Client: This site on a DUF5049 domain-containing protein from Eubacteriales mixes greasy helical surfaces with a loop of exposed backbone groups. How can a nanobody cover the first while giving the second hydrogen-bond partners to replace water?

Target: MTDTKERIKAGVKYVASTGITNMFDSPMVQRIAFDNGYYELVNFIEEHKKEYGHLILTGDFPEDFEP

Starting nanobody: QVQLQESGGGLVMTGGSLRLSCAVSGRISSIVSMAWFRQAPGKEREFVSGMLWALGFTYSADSVKDRFTISRDKTKNTVYLQMNSLKPEDTAVYYCAALTSGGLESSSSESAYDYWGQGTQVTVSS

Co-folded model of the target and the binder:
């Protein structure tokens, strides 16, 4: 797993831990991630919306995905 | 179609521990999040603890985060709530809930959850 992928997952873990939002509420996830320094997650959602949904539902990045 | 069945409730002394289980069946691949809620007599149902099903990341109400731990076993399709250092105010019916919709409500709000179990009674005596 690349360093960028690890940072994306750390952002997901942080945002989920707040209990503030549904993880499918992408604008709110991005806002919380941005306010707390998880910029890799912000960019991932902005540029790879389908892959974000896949990660939340399956726990995995798509095969061969490189952010 | 997701079905949820809670178990493990009962009577326990203050300071004691109890582990609740929630057996999950049906279209498990559609589950985004699982959560425990509770309802004490005369009170509204309140969020206790929740988790992302696939990634396993958790979130808990401040009142219980030091004492309660949510977990799951994907091979048994079961969600657990480990409750430690129980207090009389933890007395309630505990419900398991599953979020499968694409709705936008907070994952700590009961309105975000599509499927519910029947509940299991937890009674903490002094």
């Amino acid at each position: 797993m690349t360093d960028t992928k690890e940072r994306i997952k750390a952002g997901v873990k942080y945002v989920a831990s707040t209990g503030i939002t549904n993880m499918f509420d992408s604008p709110m996830v991005q806002r919380i991630a941005f306010d707390n320094g998880y910029y890799e997650l912000v960019n991932f959602i902005e540029e790879h919306k389908k892959e974000y949904g896949h990660l939340i539902l399956t726990g995995d990045f798509p095969e061969d995905f490189e952010p | 179609q997701v079905q949820l069945q809670e178990s493990g409730g009962g009577l326990v002394m203050t300071g004691g521990s109890l582990r609740l289980s929630c057996a999950v069946s049906g279209r498990i691949s559609s589950i985004v999040s699982m959560a425990w809620f509770r309802q004490a007599p005369g009170k509204e149902r309140e969020f206790v603890s929740g988790m992302l099903w696939a990634l396993g990341f958790t979130y808990s109400a401040d009142s219980v985060k030091d004492r309660f731990t949510i977990s799951r076993d994907k091979t048994k399709n079961t969600v657990y709530l480990q409750m430690n250092s129980l207090k009389p105010e933890d007395t309630a019916v505990y419900y398991c809930a599953a979020l499968t919709s694409g709705g936008l409500e907070s994952s700590s709000s009961e309105s975000a959850y599509d499927y519910w179990g029947q509940g299991t009674q937890v009674t903490v005596s002094s």

Consultant: Initially, CDR2 lies against the helices, CDR3 follows the loop, and CDR1 adds a hydrophobic contact. Numbering is sequential along each chain, not an antibody scheme. All structures and binding effects here are computed, not measured.

Client: Take Glu105→Tyr in CDR3, where the glutamate just grazes target Asn22.

Consultant: That is expected to reduce affinity. No reliable pose emerges, and so light an original contact doesn't explain the loss.

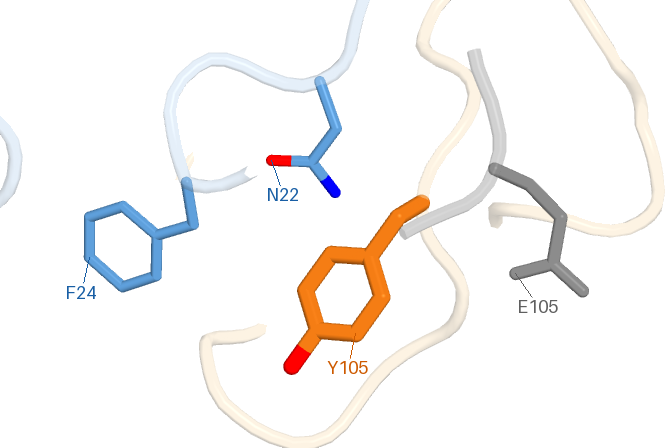
Glu105→Tyr near target Asn22 and Phe24, with the old side chain gray, the new one orange and target residues blue. The close-ups each come from a single predicted structure, whose polar contacts are dashed; the text follows the consensus of the predictions, so the two can differ.

Client: What about Phe57→Gln/Tyr59→Met/Ser108→Asn? Phe57 rests on target Val12 and Lys13, Tyr59 covers Ala16, Ser17 and Gly19, and Ser108 hydrogen-bonds to the Gly19 backbone.

Consultant: Expect a large reduction in affinity, with no dependable pose. Removing two aromatic rings probably costs packing, although the edits can't be judged separately.

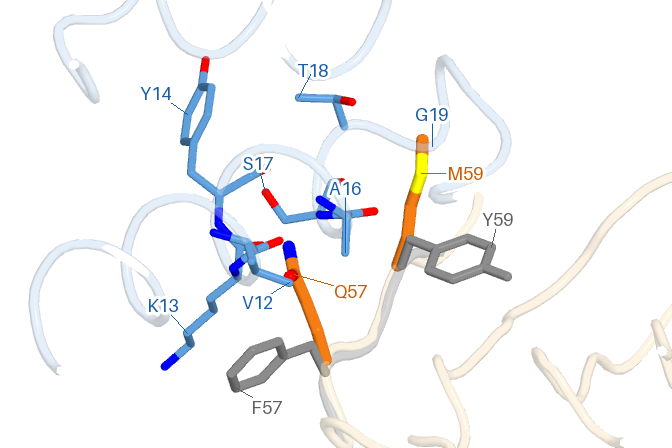
Phe57→Gln/Tyr59→Met, overlaid on the earlier pose, near target Val12, Lys13, Ala16, Ser17 and Gly19.

Client: And Tyr59→Leu/Leu99→Ile/Ser107→Arg? Besides Tyr59's packing, Leu99 brushes target Asn22 and Ser107 bonds to the Thr21 backbone.

Consultant: The variant is expected to reduce affinity, and its placement is uncertain. Leucine may cover less than the ring, or arginine may crowd the loop.

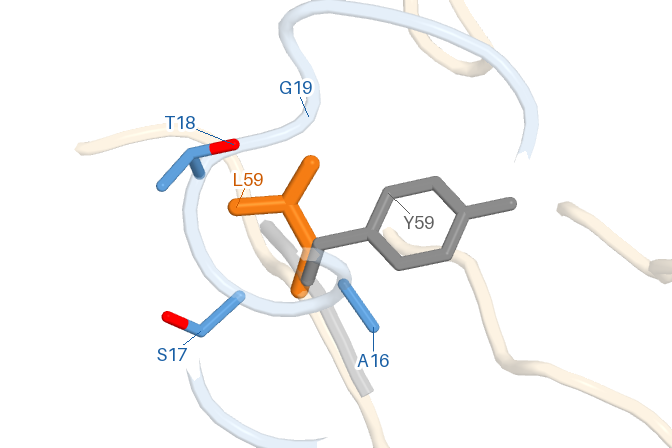
Tyr59→Leu beside target Ala16, Ser17, Thr18 and Gly19.

Client: Ser29→Pro changes a CDR1 residue with no stable target contact.

Consultant: Predicted affinity stays about level. Proline makes no lasting contact either, and the loop apparently tolerates its rigidity. The starting design remains the incumbent.

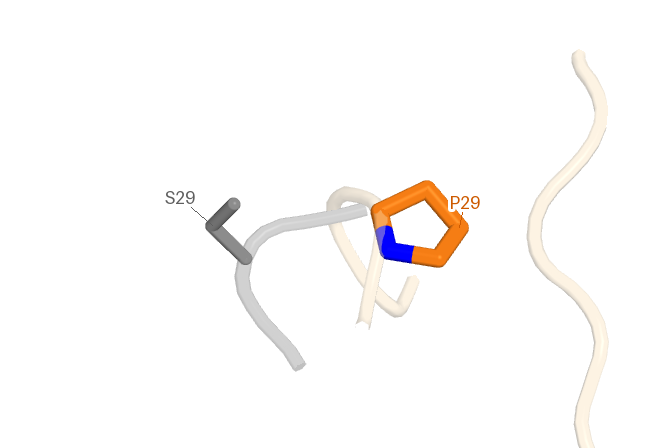
Ser29→Pro, with the old binder overlaid on the new pose and no target residue close enough to draw.

Client: How does Leu52→Glu fare? This CDR2 leucine sits against target Ala16 and Met23.

Consultant: It is expected to reduce affinity sharply, leaving no convincing pose. A carboxylate there would probably shed water without finding a compensating partner.

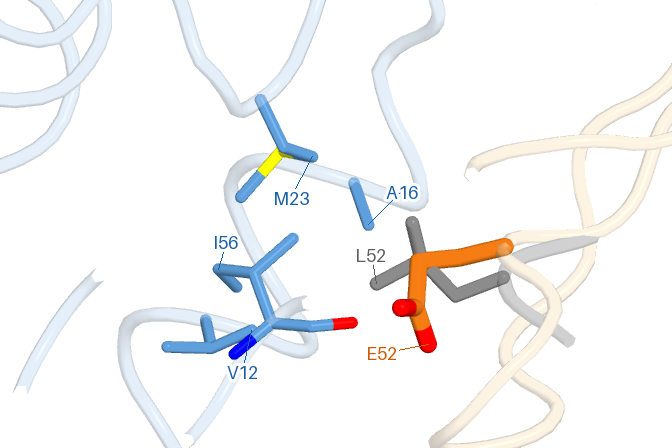
Leu52→Glu among target Val12, Ala16, Met23 and Ile56.

Client: Consider Tyr59→Ala alone, where the ring spans target Ala16, Ser17 and Gly19.

Consultant: A steep reduction in affinity is expected, and the pose becomes unreliable. A methyl presumably cannot cover that helix end, so this edit isolates the value of the larger side chain.

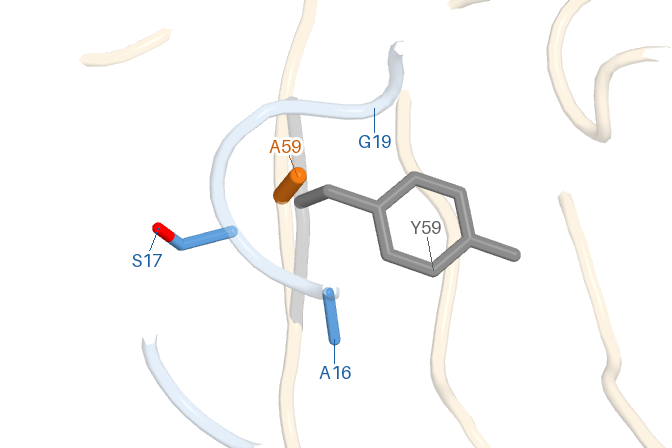
Tyr59→Ala, overlaid on the earlier pose, beside target Ala16, Ser17 and Gly19.

Client: Next is Ala54→Ile/Leu99→Phe/Ser108→Pro. Ala54 meets target Thr58, Leu99 skims Asn22, and Ser108 bonds to the Gly19 backbone.

Consultant: Together they are expected to reduce affinity greatly, with no trustworthy pose. Added bulk could clash, and proline removes a hydroxyl while constraining CDR3, but the blame can't be assigned.

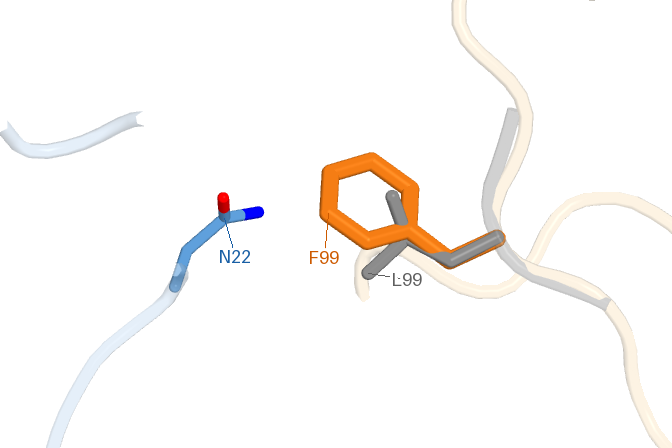
Leu99→Phe, overlaid on the earlier pose, near target Asn22.

Client: What does Leu52→Ile do at the contact with target Ala16 and Met23?

Consultant: The expected effect is reduced affinity. Isoleucine touches both residues, so the contacts don't explain it; branching nearer the backbone may fit less well. With the glutamate result, this suggests that shape matters alongside hydrophobicity.

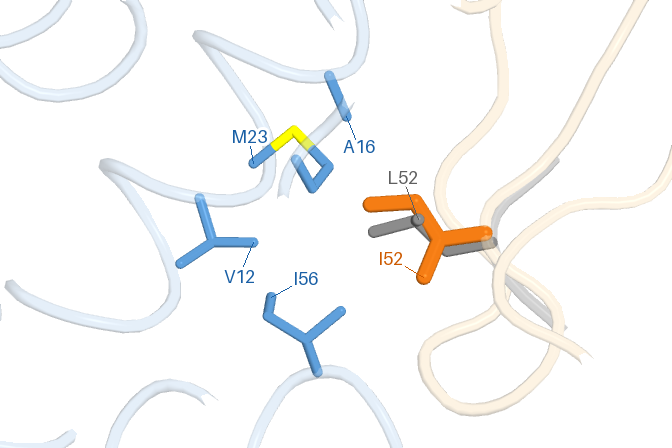
Leu52→Ile among target Val12, Ala16, Met23 and Ile56.

Client: Now Ser29→Pro/Gly102→Arg/Ser108→Arg. The first two positions lack steady contacts, while Ser108 bonds to the target's Gly19 backbone.

Consultant: This combination is expected to enhance affinity and becomes the incumbent. Pro29 grazes target Leu57, Arg102 lies against Phe24, and Arg108 packs on Gly19 while bonding to the Thr18 backbone. Binder Ser101 and Glu105 gain backbone bonds to Asn22, and Ser107 gains one to Gly19. Meanwhile, binder Tyr59 loses Ala16, Ser106 its bond to Ile20, and Ser107 its bond to Thr21.

Arginine suits both aromatic faces and the exposed carbonyls at a helix end. Since proline alone changed little, the arginines plausibly contribute, though neither is isolated here.

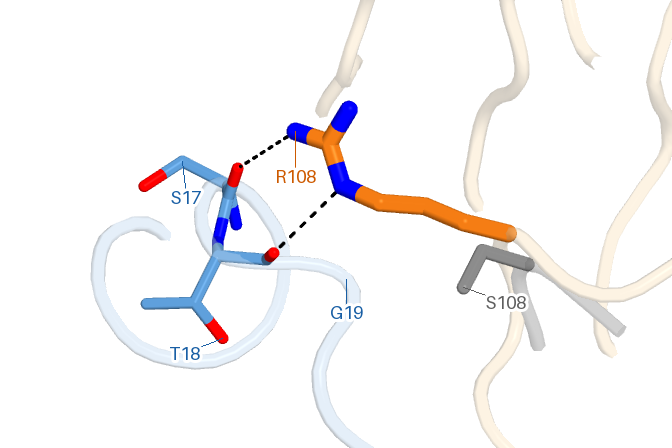
Ser108→Arg beside target Ser17, Thr18 and Gly19.

Client: On that incumbent, what about Phe57→Arg/Ser107→Arg/Arg108→Tyr? Phe57 packs on target Val12 and Lys13, Ser107 bonds to Gly19, and Arg108 engages Thr18 and Gly19.

Consultant: A major reduction in affinity is expected, without a credible pose. Positive charge beside target Lys13 could be unfavorable, as could either loop edit.

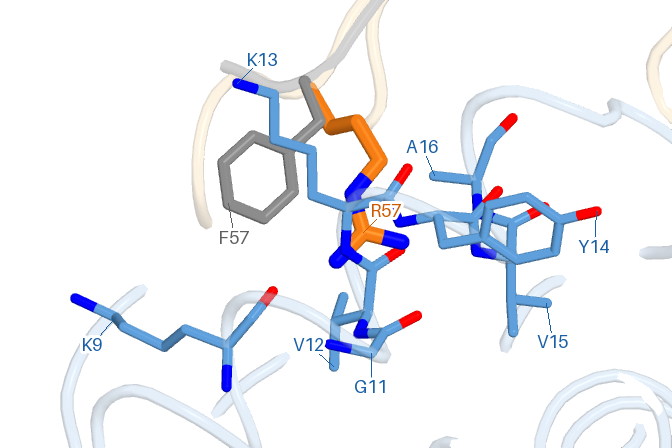
Phe57→Arg, overlaid on the earlier pose, near target Lys9, Val12, Lys13 and Ala16.

Client: And Leu99→Phe by itself, where leucine only brushes target Asn22?

Consultant: It is expected to reduce affinity. The ring does pack on Asn22, but binder Ser101 loses its bond to that residue, and backbone-to-backbone bonds from binder Glu105 to Asn22 and Ser107 to Gly19 disappear. Glu105 bonds to Asn22 differently instead. Extra bulk seems to unsettle CDR3.

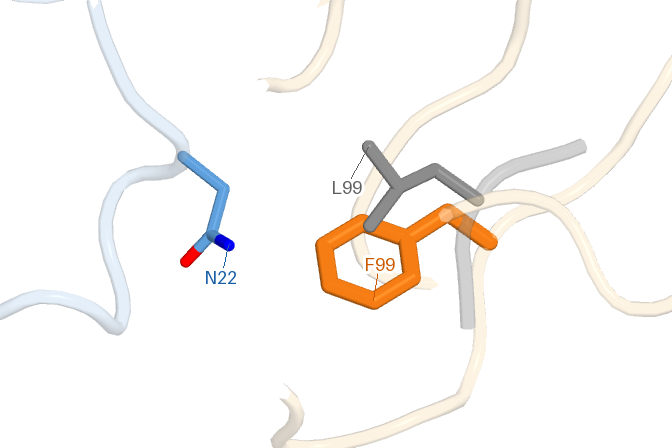
Leu99→Phe next to target Asn22.

Client: Arg102→Ser replaces a side chain lying on target Phe24.

Consultant: Expected affinity falls a long way, and no clear pose remains. Serine is probably too short to cover the ring. That supports a role for Arg102 in this incumbent, although the starting design adopts a pose with glycine there.

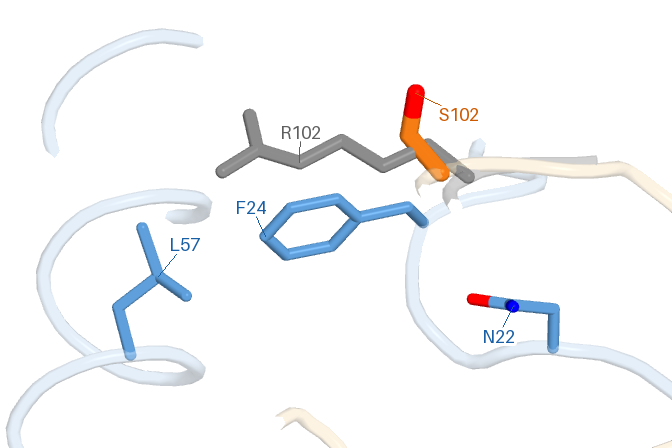
Arg102→Ser near target Asn22, Phe24 and Leu57.

Client: Val32 in CDR1 also meets target Phe24. What follows from Val32→Ala?

Consultant: The edit is expected to reduce affinity. Alanine still touches Phe24, but binder Ser101 loses its bond to Asn22 and Ser107 its bonds to Gly19. Looser packing may let the neighboring CDR3 shift.

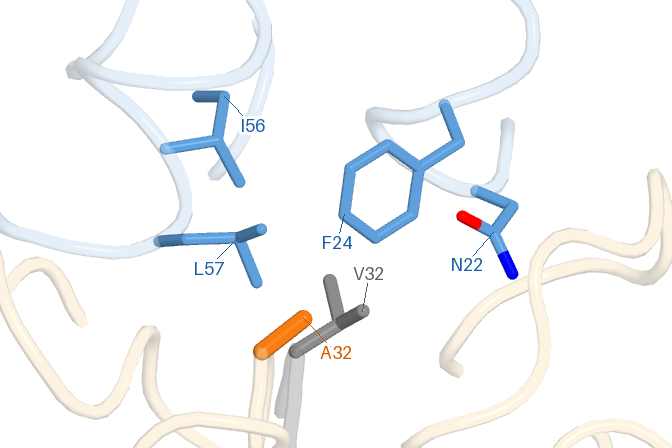
Val32→Ala near target Asn22, Phe24, Ile56 and Leu57.

Client: Take Ser107→Gln, where serine bonds to the target's Gly19 backbone through both backbone and side chain.

Consultant: This is expected to enhance affinity substantially, giving a new incumbent. Glutamine keeps the backbone pairing with Gly19, packs along Thr21 and Asn22, and bonds to the Met23 backbone. Its length and neutral amide appear to reach a partner beyond serine's range. Arginine is long too, but featured here only in combinations with lower predicted affinity.

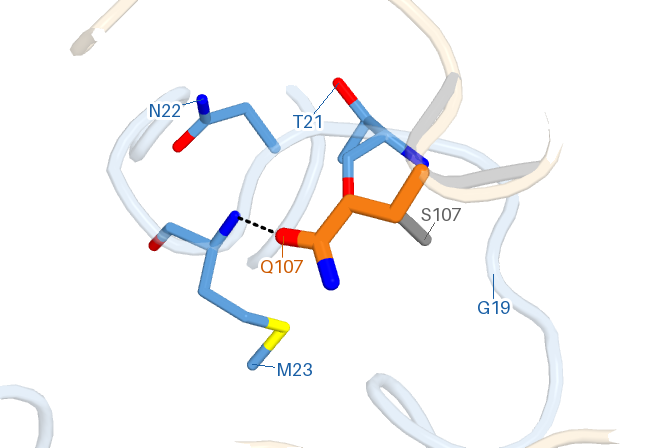
Ser107→Gln beside target Gly19, Thr21, Asn22 and Met23.

Client: How about Val32→Ile, again at the contact with target Phe24?

Consultant: Enhanced affinity is expected, and it becomes the incumbent. The partner is still Phe24. An extra carbon probably fills the space more snugly, consistent with alanine's predicted loss.

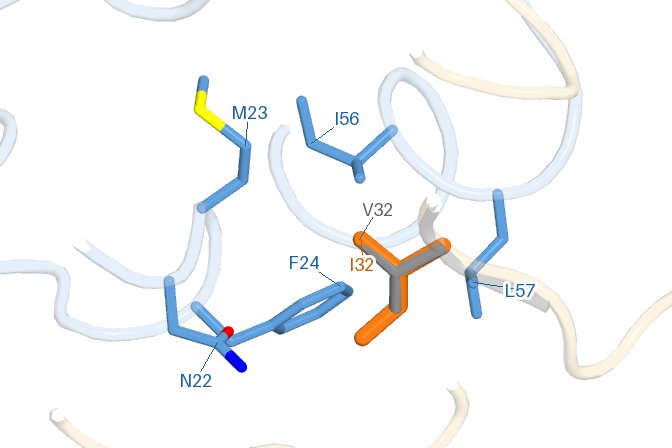
Val32→Ile near target Asn22, Met23, Phe24, Ile56 and Leu57.

Client: Ser101→Ala changes a CDR3 residue whose backbone bonds to target Asn22.

Consultant: Affinity is expected to remain essentially unchanged, so the incumbent stays. Alanine keeps the bond, which needs no hydroxyl.

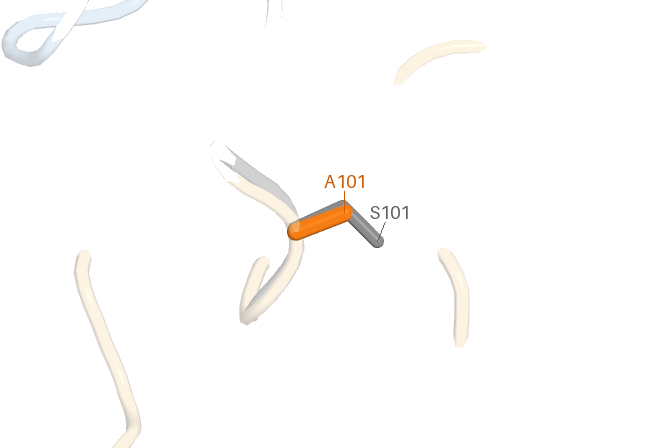
Ser101→Ala, with no target residue close enough to draw.

Client: What of Leu55→Asn in CDR2? That leucine nestles against the target's own Leu55, Ile56 and Gly59.

Consultant: It is expected to reduce affinity. Asparagine hydrogen-bonds to the backbone of target Leu55 and Ile56, but those bonds apparently don't repay the lost hydrophobic packing and the cost of shedding water.

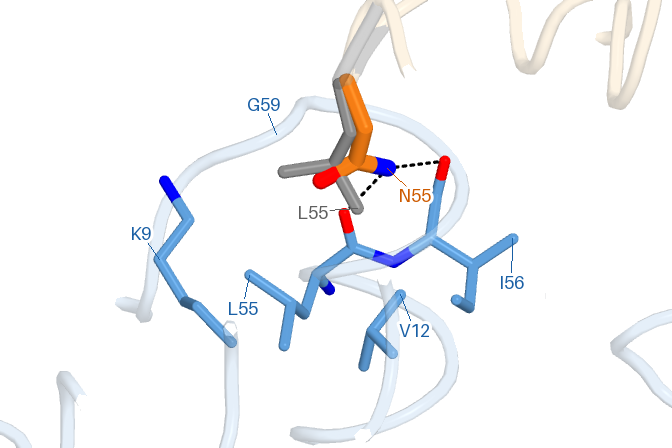
Binder Leu55→Asn near target Lys9, Val12, Leu55, Ile56 and Gly59.

Client: And Ser101→Thr, at that backbone bond to target Asn22?

Consultant: No appreciable change in affinity is expected, and serine is retained. Threonine preserves the bond, again suggesting that the backbone does the work.

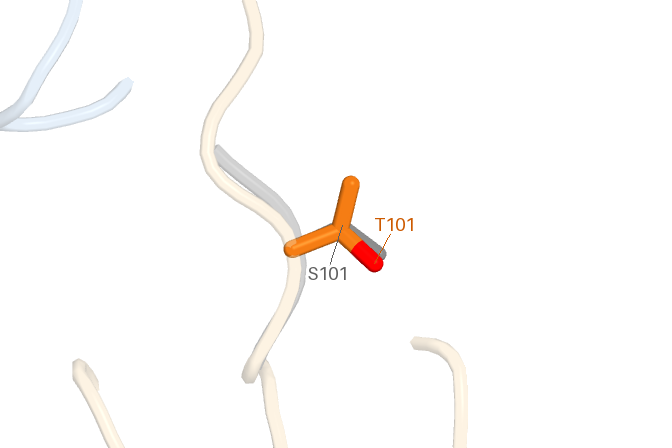
Ser101→Thr, with no target residue near enough to show.

Client: Which design comes out best overall?

Consultant: The one carrying Ser29→Pro/Val32→Ile/Gly102→Arg/Ser107→Gln/Ser108→Arg. Its interface is confidently modelled, and it is expected to enhance affinity greatly over the start.

Final nanobody: QVQLQESGGGLVMTGGSLRLSCAVSGRIPSIISMAWFRQAPGKEREFVSGMLWALGFTYSADSVKDRFTISRDKTKNTVYLQMNSLKPEDTAVYYCAALTSRGLESQRSESAYDYWGQGTQVTVSS

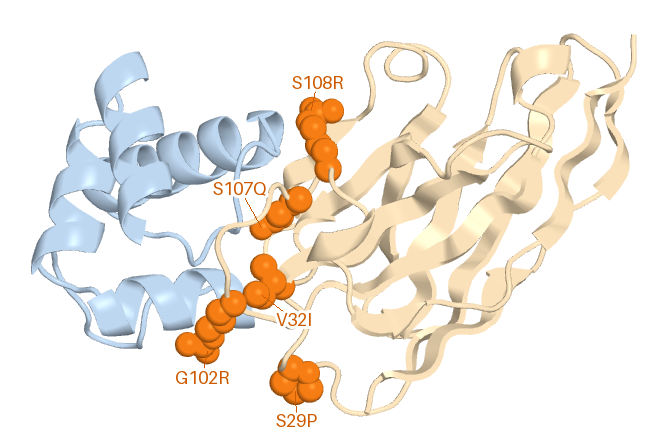
The final complex, with the target pale blue, the binder pale orange and side chains that differ from the start as orange spheres.

Client: So what does this target want from a binder?

Consultant: Against the helices, the predictions favor hydrophobic coverage from CDR2: leucine at 52 on target Ala16 and Met23, leucine at 55 on target Leu55 and Ile56, and tyrosine at 59 over Ser17 and Gly19. Binder Phe57 covers Val12 and Lys13, though it is changed only in combinations. Around target Phe24, they favor binder Ile32 and the long side chain of Arg102.

Along the loop, they favor hydrogen bonds to the target's backbone, especially from Gln107 to Gly19 and Met23. Arg108 adds bonds to Ser17 and Thr18, without being tested alone. Binder position 101 accepts serine, alanine or threonine.

They disfavor glutamate or isoleucine at binder position 52, asparagine at 55, short replacements at 32, 59 or 102, and aromatic rings at 99 or 105. A new contact seems worthwhile only when it outweighs the packing and backbone bonds it displaces.